# Designing an antibody Fv against a DUF2007 protein

The target, a Flavobacteriaceae DUF2007 domain-containing protein: MKDFEKIFEGSSIAAQQIVSILEENNIEPIIKDETESGRLAGFAPKIINNVQVFVHKNELDKGKAIVTSFEQENV

The starting Fv, numbered sequentially along each chain: VH: QVQLQQPGAELVQPGTSVRLSCKASGYTFTYHWMHWVKQRPGQGLEWIGEIDPYRGRANYNEKFKTKATLTVDKSSSTAYMQLSSLTSEDSAVYYCTRPDDGGLQFGYWGQGTLVTVSA VL: DIQMTQSPASLSASVGETVTITCRASGNIGKFLAWYQQKQGKSPQLLVYNANNLADGVPSRFSGSESGTQYSLKINSLQPEDFGSYYCQHIGVTGTTFGSGTKLELK

All structures and outcomes here are computed predictions, not laboratory measurements.

## Mutant 1

Problem: What follows from changing heavy tyrosine 31 to histidine (CDR-H1) and heavy aspartate 52 to tyrosine (CDR-H2)?

Solution: Predicted affinity is far lower. Originally, heavy Tyr31 rests against target Lys57, and heavy Asp52 hydrogen-bonds to target Asn58. Removing the aspartate might ease repulsion from target Glu59, but the mutant has no reliable pose, perhaps because tyrosine is too bulky here.

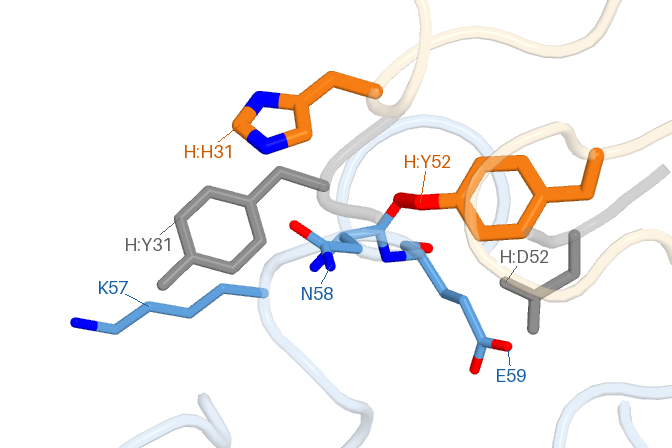
Heavy tyrosine 31 to histidine and aspartate 52 to tyrosine (old side chains gray, new orange), with target Lys57, Asn58 and Glu59 (blue). Only one of the repeated predictions is pictured each time, with dashes for its possible hydrogen bonds; only those that persist from model to model count as bonds in the text.

## Mutant 2

Problem: What about heavy tyrosine 31 to phenylalanine with heavy arginine 55 to tyrosine (CDR-H2)?

Solution: The pair is predicted to impair binding severely. Heavy Arg55 forms salt bridges with target Glu28 and Glu59, which neutral tyrosine cannot replace. Phenylalanine keeps the ring at heavy 31, but without a dependable model neither mutation can be singled out.

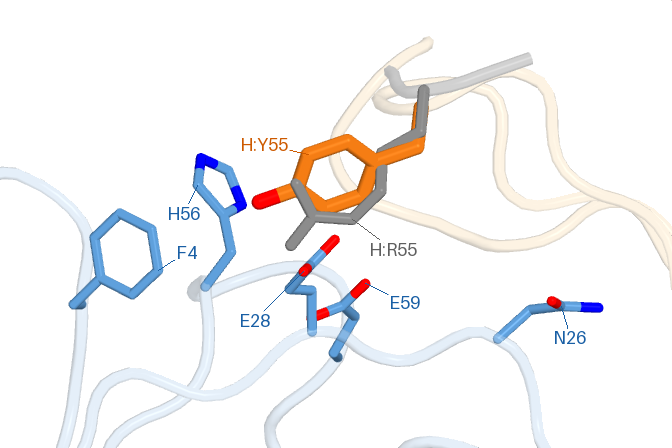
Heavy arginine 55 to tyrosine, with target Glu28, His56 and Glu59.

## Mutant 3

Problem: How do heavy asparagine 59 to arginine (CDR-H2) and light threonine 94 to tyrosine (CDR-L3) fare?

Solution: The mutant underperforms in silico. Heavy Asn59 hydrogen-bonds to target Asn25 and Asn26; arginine bonds only to Asn25 and brings positive charge near target Lys62. Light Tyr94 gains a hydrogen bond to target Glu24, apparently too little compensation, especially as heavy Arg57 loses its salt bridge.

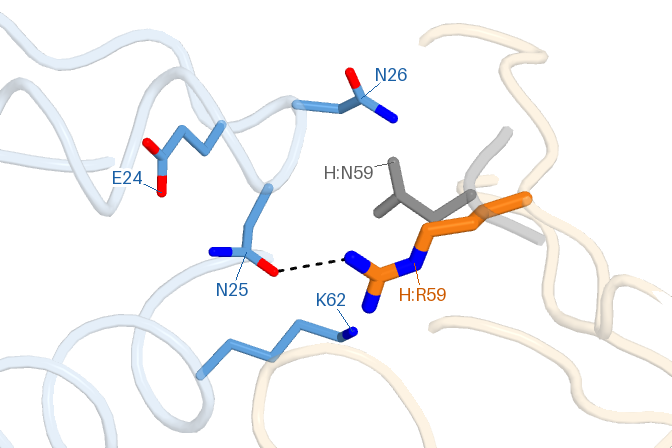
Heavy asparagine 59 to arginine, with target Asn25, Asn26 and Lys62.

## Mutant 4

Problem: What is the effect of heavy tryptophan 33 to arginine (CDR-H1) with heavy asparagine 59 to threonine?

Solution: Predicted affinity is lower. The broad tryptophan ring lies against target Ile27, Asn58 and Lys62. Arginine pairs with target Glu59 but retains only the Asn58 packing and may repel Lys62. Threonine keeps none of the asparagine's hydrogen bonds.

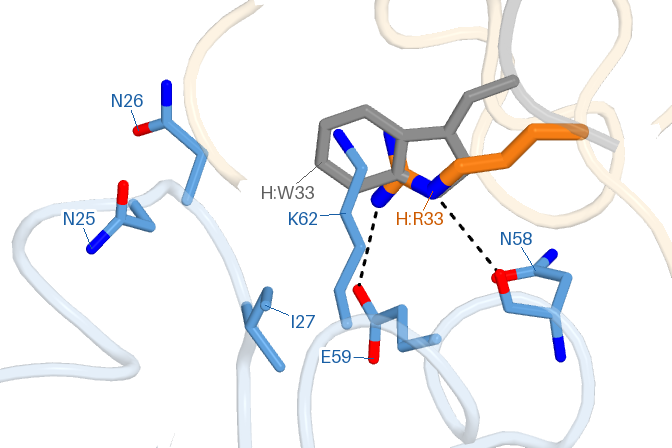
Heavy tryptophan 33 to arginine, with target Ile27, Asn58, Glu59 and Lys62.

## Mutant 5

Problem: What comes of heavy arginine 55 to phenylalanine and light valine 93 to alanine (CDR-L3)?

Solution: They are predicted to weaken binding. Phenylalanine trades two salt bridges for packing against target His56 and Glu59. The smaller alanine gives up valine's hydrophobic contact with target Ile66, although its backbone bonds to target Asn25.

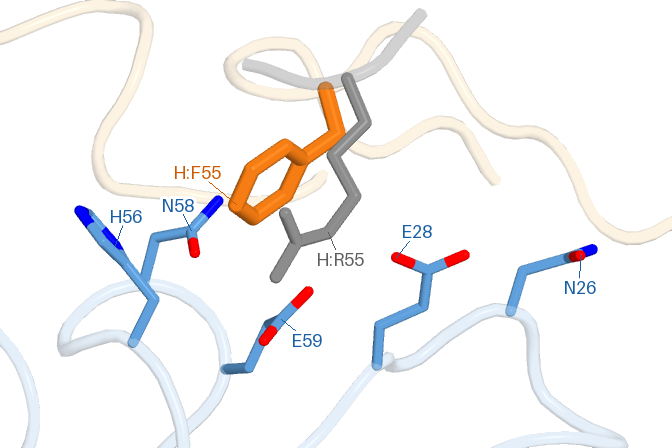
Heavy arginine 55 to phenylalanine, with target Glu28, His56 and Glu59.

## Mutant 6

Problem: What about heavy arginine 57 to histidine (CDR-H2) and light glycine 30 to threonine (CDR-L1)?

Solution: This mutant underperforms in silico. The shorter, mostly neutral histidine loses arginine's hydrogen bond to target Asn26 and salt bridge to target Glu28. The pose shifts, and heavy Arg55 also leaves Glu28. Light position 30 only grazes the target either way.

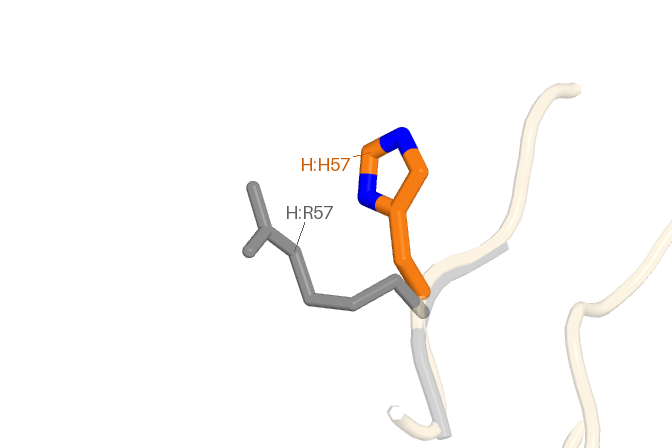
Heavy arginine 57 to histidine, with the old binder overlaid on the new pose.

## Mutant 7

Problem: How do heavy tyrosine 54 to threonine (CDR-H2) and heavy leucine 104 to isoleucine (CDR-H3) perform?

Solution: Predicted affinity is much lower. Threonine exchanges ring packing against target His56 for a hydrogen bond to target Asn58. Leucine contacts target Asp61 and Lys62, whereas isoleucine reaches only Asp61. Heavy Trp33 also loses its hydrogen bond. Shape seems to matter at one or both positions.

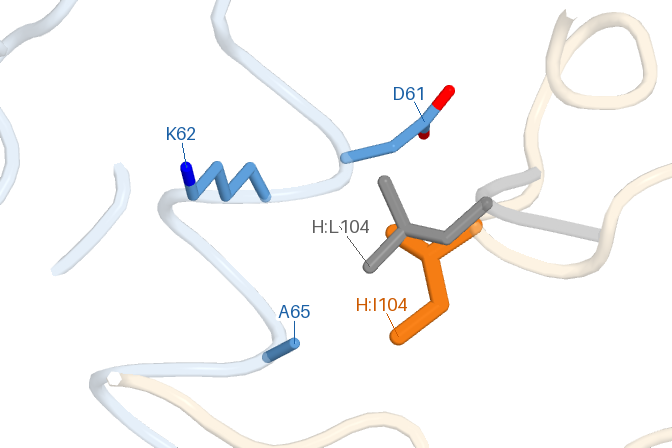
Heavy leucine 104 to isoleucine, with target Asp61, Lys62 and Ala65.

## Mutant 8

Problem: Within CDR-H3, what do heavy glycine 103 to threonine and heavy leucine 104 to phenylalanine do?

Solution: They are predicted to weaken binding greatly. The heavy Gly103 backbone originally hydrogen-bonds to target Asp61. Two larger residues may crowd this spot, though the mutant cannot be placed reliably.

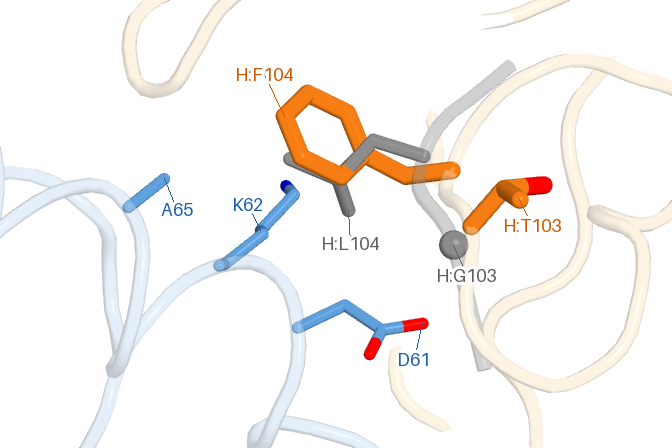
Heavy glycine 103 to threonine and leucine 104 to phenylalanine, with target Asp61, Lys62 and Ala65.

## Mutant 9

Problem: And heavy glycine 103 to isoleucine with heavy leucine 104 to glycine?

Solution: The mutant underperforms badly in silico, with no trustworthy pose. Glycine has no side chain to replace leucine's packing, and branched isoleucine may restrict the backbone facing target Asp61.

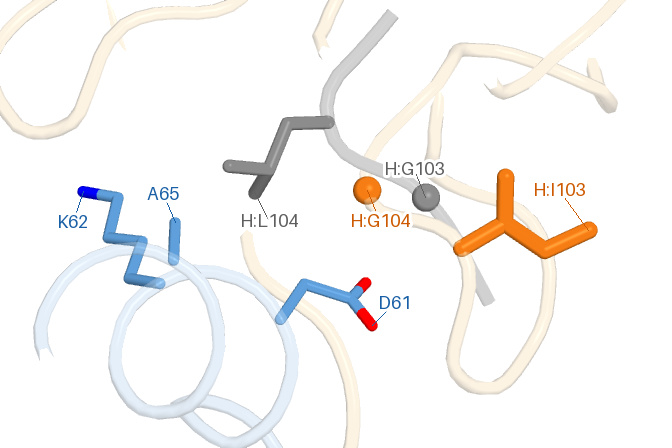
Heavy glycine 103 to isoleucine and leucine 104 to glycine, with target Asp61, Lys62 and Ala65.

## Mutant 10

Problem: What follows from heavy arginine 55 to asparagine and heavy aspartate 100 to leucine (CDR-H3)?

Solution: The pair is predicted to improve binding and replaces the start as the best design so far. Asparagine gives up both salt bridges and only brushes target Asn58. Leucine grazes target Asp61, where aspartate had no steady contact.

The pose shifts: heavy His32 and Trp33 gain hydrogen bonds to target Asp61 and Glu59 respectively, while packing against target Asn26 and Ile27 disappears. Removing negative charge near Asp61 may favor this arrangement, but neither mutation is tested alone.

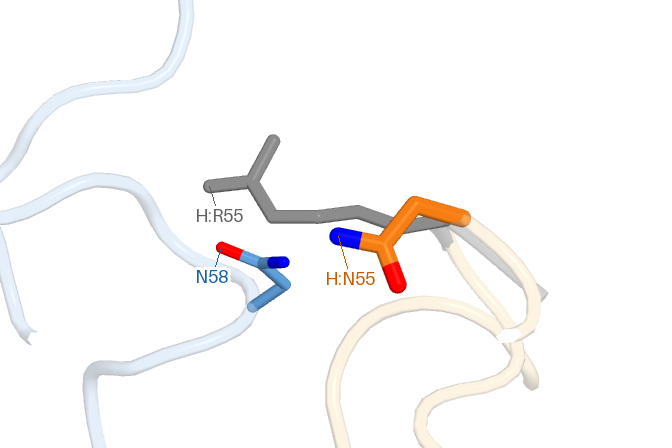
Heavy arginine 55 to asparagine beside target Asn58, with the old binder overlaid on the new pose.

## Mutant 11

Problem: On this background, how do heavy leucine 104 to isoleucine and light lysine 31 to aspartate (CDR-L1) fare?

Solution: Predicted affinity is far lower, and the pose is uncertain. In the best design so far, heavy Leu104 rests against target Lys62 and Ala65, while light Lys31 skims target Gln72. Isoleucine's different branching may fit poorly, consistent with mutant 7, though the charge reversal could also contribute.

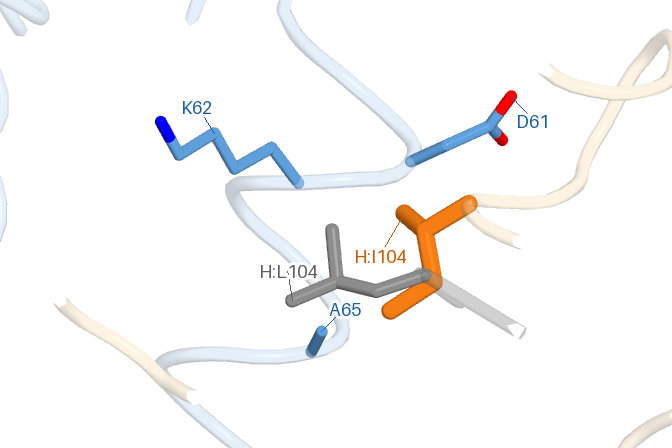
Heavy leucine 104 to isoleucine, with target Asp61, Lys62 and Ala65.

## Mutant 12

Problem: What about heavy arginine 57 to asparagine and heavy glycine 102 to phenylalanine (CDR-H3)?

Solution: They are predicted to impair binding sharply, and no reliable complex emerges. Heavy Arg57 has no steady contact beforehand, whereas the heavy Gly102 backbone bonds to target Asp61. A bulky ring plausibly obstructs that close approach.

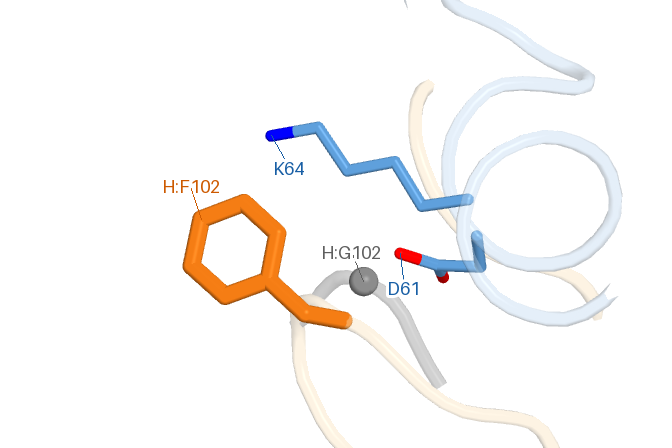
Heavy glycine 102 to phenylalanine, overlaid on the earlier pose, with target Asp61 and Lys64.

## Mutant 13

Problem: What do heavy proline 99 to aspartate and heavy aspartate 101 to glutamate do in CDR-H3?

Solution: The mutant underperforms greatly in silico and lacks a dependable pose. Both original residues only skim target Asp61, so direct contacts explain little. Losing proline's rigidity or adding negative charge near that acid may be responsible.

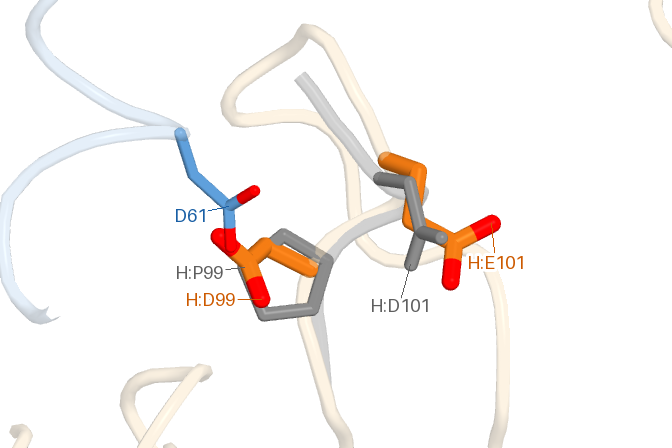
Heavy proline 99 to aspartate and aspartate 101 to glutamate, overlaid on the earlier pose, with target Asp61.

## Mutant 14

Problem: How do light lysine 31 to arginine and light asparagine 50 to aspartate (CDR-L2) perform?

Solution: Predicted affinity is much lower. Arginine, like lysine, grazes target Gln72, and aspartate loses asparagine's faint contacts with target Thr68 and Gln72. Heavy Trp33 also loses its bond to target Glu59. These modest changes do not fully explain the drop.

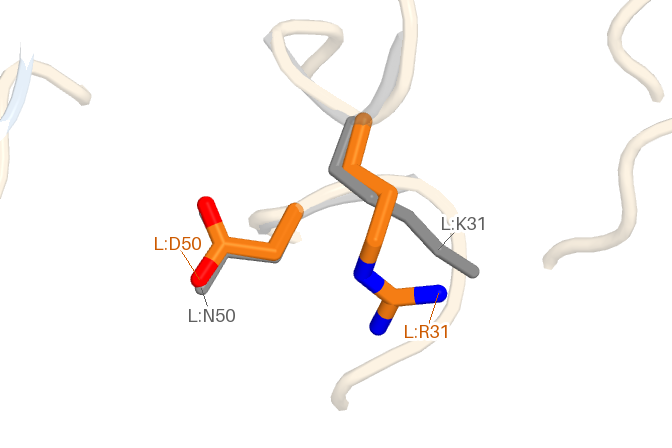
Light lysine 31 to arginine and asparagine 50 to aspartate, with the old binder overlaid on the new pose.

## Mutant 15

Problem: What comes of heavy glycine 103 to lysine and light lysine 31 to isoleucine?

Solution: The mutant outperforms in silico and becomes the best design so far. Light Ile31 settles against Thr68 and Ser69 on a target helix that lysine only grazed, and heavy Tyr31 gains a hydrogen bond to target Asp3. Heavy position 103 makes only marginal contact before and after. The compact nonpolar isoleucine seems the likelier contributor, though it is not isolated.

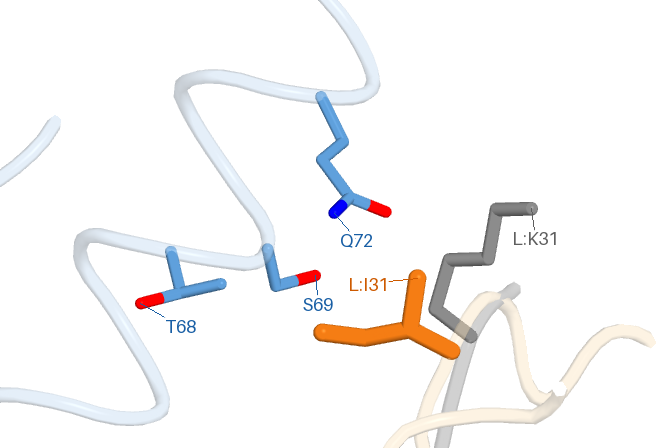
Light lysine 31 to isoleucine, with target Thr68, Ser69 and Gln72.

## Mutant 16

Problem: What is the effect of heavy tyrosine 31 to aspartate with light threonine 94 to asparagine?

Solution: Predicted affinity is about unchanged, and neither mutation is kept. Aspartate still lies against target Lys57 but loses the bond to target Asp3. Asparagine, unlike threonine, hydrogen-bonds to target Asn25 and Lys62. Gain and loss may cancel.

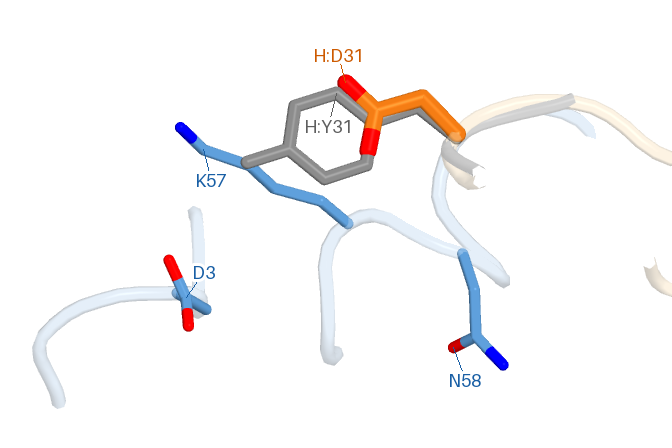
Heavy tyrosine 31 to aspartate, with target Asp3, Lys57 and Asn58.

## Mutant 17

Problem: What about heavy glycine 102 to valine and heavy leucine 104 to arginine?

Solution: They are predicted to weaken binding severely, leaving no credible pose. Valine may disturb glycine's backbone bond to target Asp61, and arginine would put positive charge where leucine meets target Lys62.

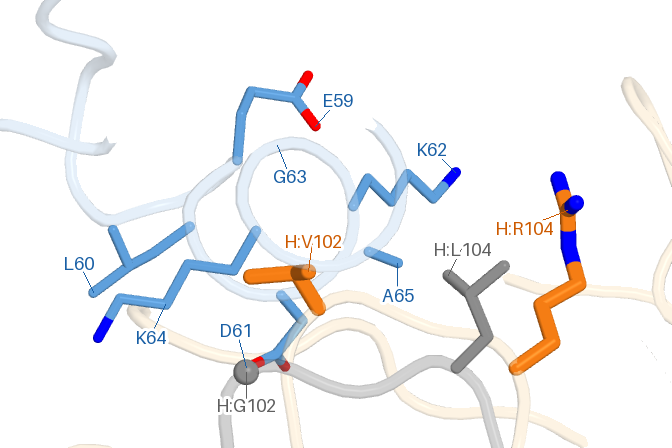
Heavy glycine 102 to valine and leucine 104 to arginine, overlaid on the earlier pose, with target Asp61, Lys62 and Ala65.

## Mutant 18

Problem: How do heavy tyrosine 54 to phenylalanine and light isoleucine 31 to lysine fare?

Solution: Predicted affinity is far lower, and the binder cannot be placed confidently. Heavy Tyr54 hydrogen-bonds to target His56, and phenylalanine lacks its hydroxyl. Restoring lysine presumably undoes the helix packing, but earlier designs docked with that lysine, suggesting the hydroxyl matters too.

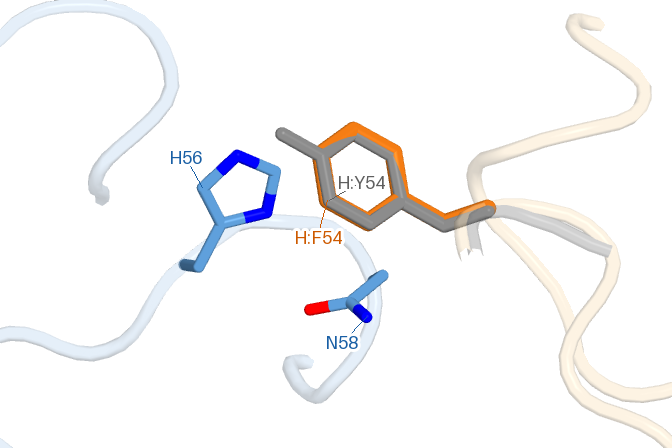
Heavy tyrosine 54 to phenylalanine, overlaid on the earlier pose, with target His56 and Asn58.

## What the target wants

Mutant 15 is the overall best, with a confidently modelled interface and far higher predicted affinity than the start. It carries heavy arginine 55 to asparagine, heavy aspartate 100 to leucine, heavy glycine 103 to lysine and light lysine 31 to isoleucine.

Its sequence: VH: QVQLQQPGAELVQPGTSVRLSCKASGYTFTYHWMHWVKQRPGQGLEWIGEIDPYNGRANYNEKFKTKATLTVDKSSSTAYMQLSSLTSEDSAVYYCTRPLDGKLQFGYWGQGTLVTVSA VL: DIQMTQSPASLSASVGETVTITCRASGNIGIFLAWYQQKQGKSPQLLVYNANNLADGVPSRFSGSESGTQYSLKINSLQPEDFGSYYCQHIGVTGTTFGSGTKLELK

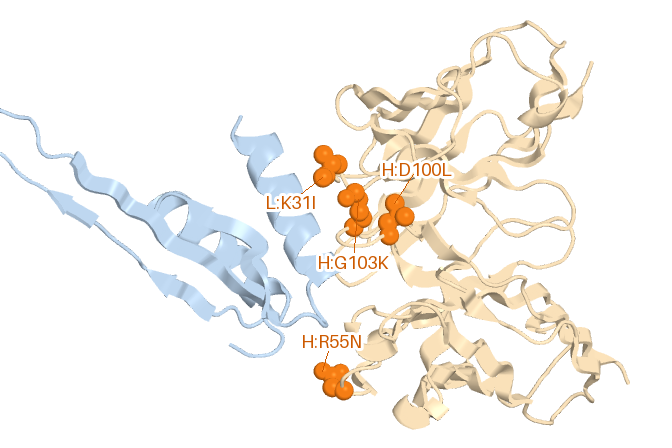
The final complex, with the target pale blue, the binder pale orange and the changed side chains as orange spheres.

Because every mutation came paired, preferences at single positions are inferences. Around target His56, Asn58 and Glu59, the predictions favor aromatics that also hydrogen-bond, heavy Trp33 and Tyr54, alongside the small, polar heavy Asp52. At target Asp61, they favor hydrogen bonds from heavy His32 and the unhindered backbone of heavy Gly102.

Along the target helix from Lys62 to Ser69, they favor nonpolar packing by heavy Leu104 and light Ile31, Phe32 and Val93, with heavy Glu50 balancing the charge of Lys62. Heavy 31, 55 and 103 and light 94 accept some substitutions.

The predictions argue against new positive charge beside target Lys62, extra negative charge near target Asp61, bulk at heavy 52 or 102, and replacing heavy Tyr54 or Leu104 even with close chemical relatives.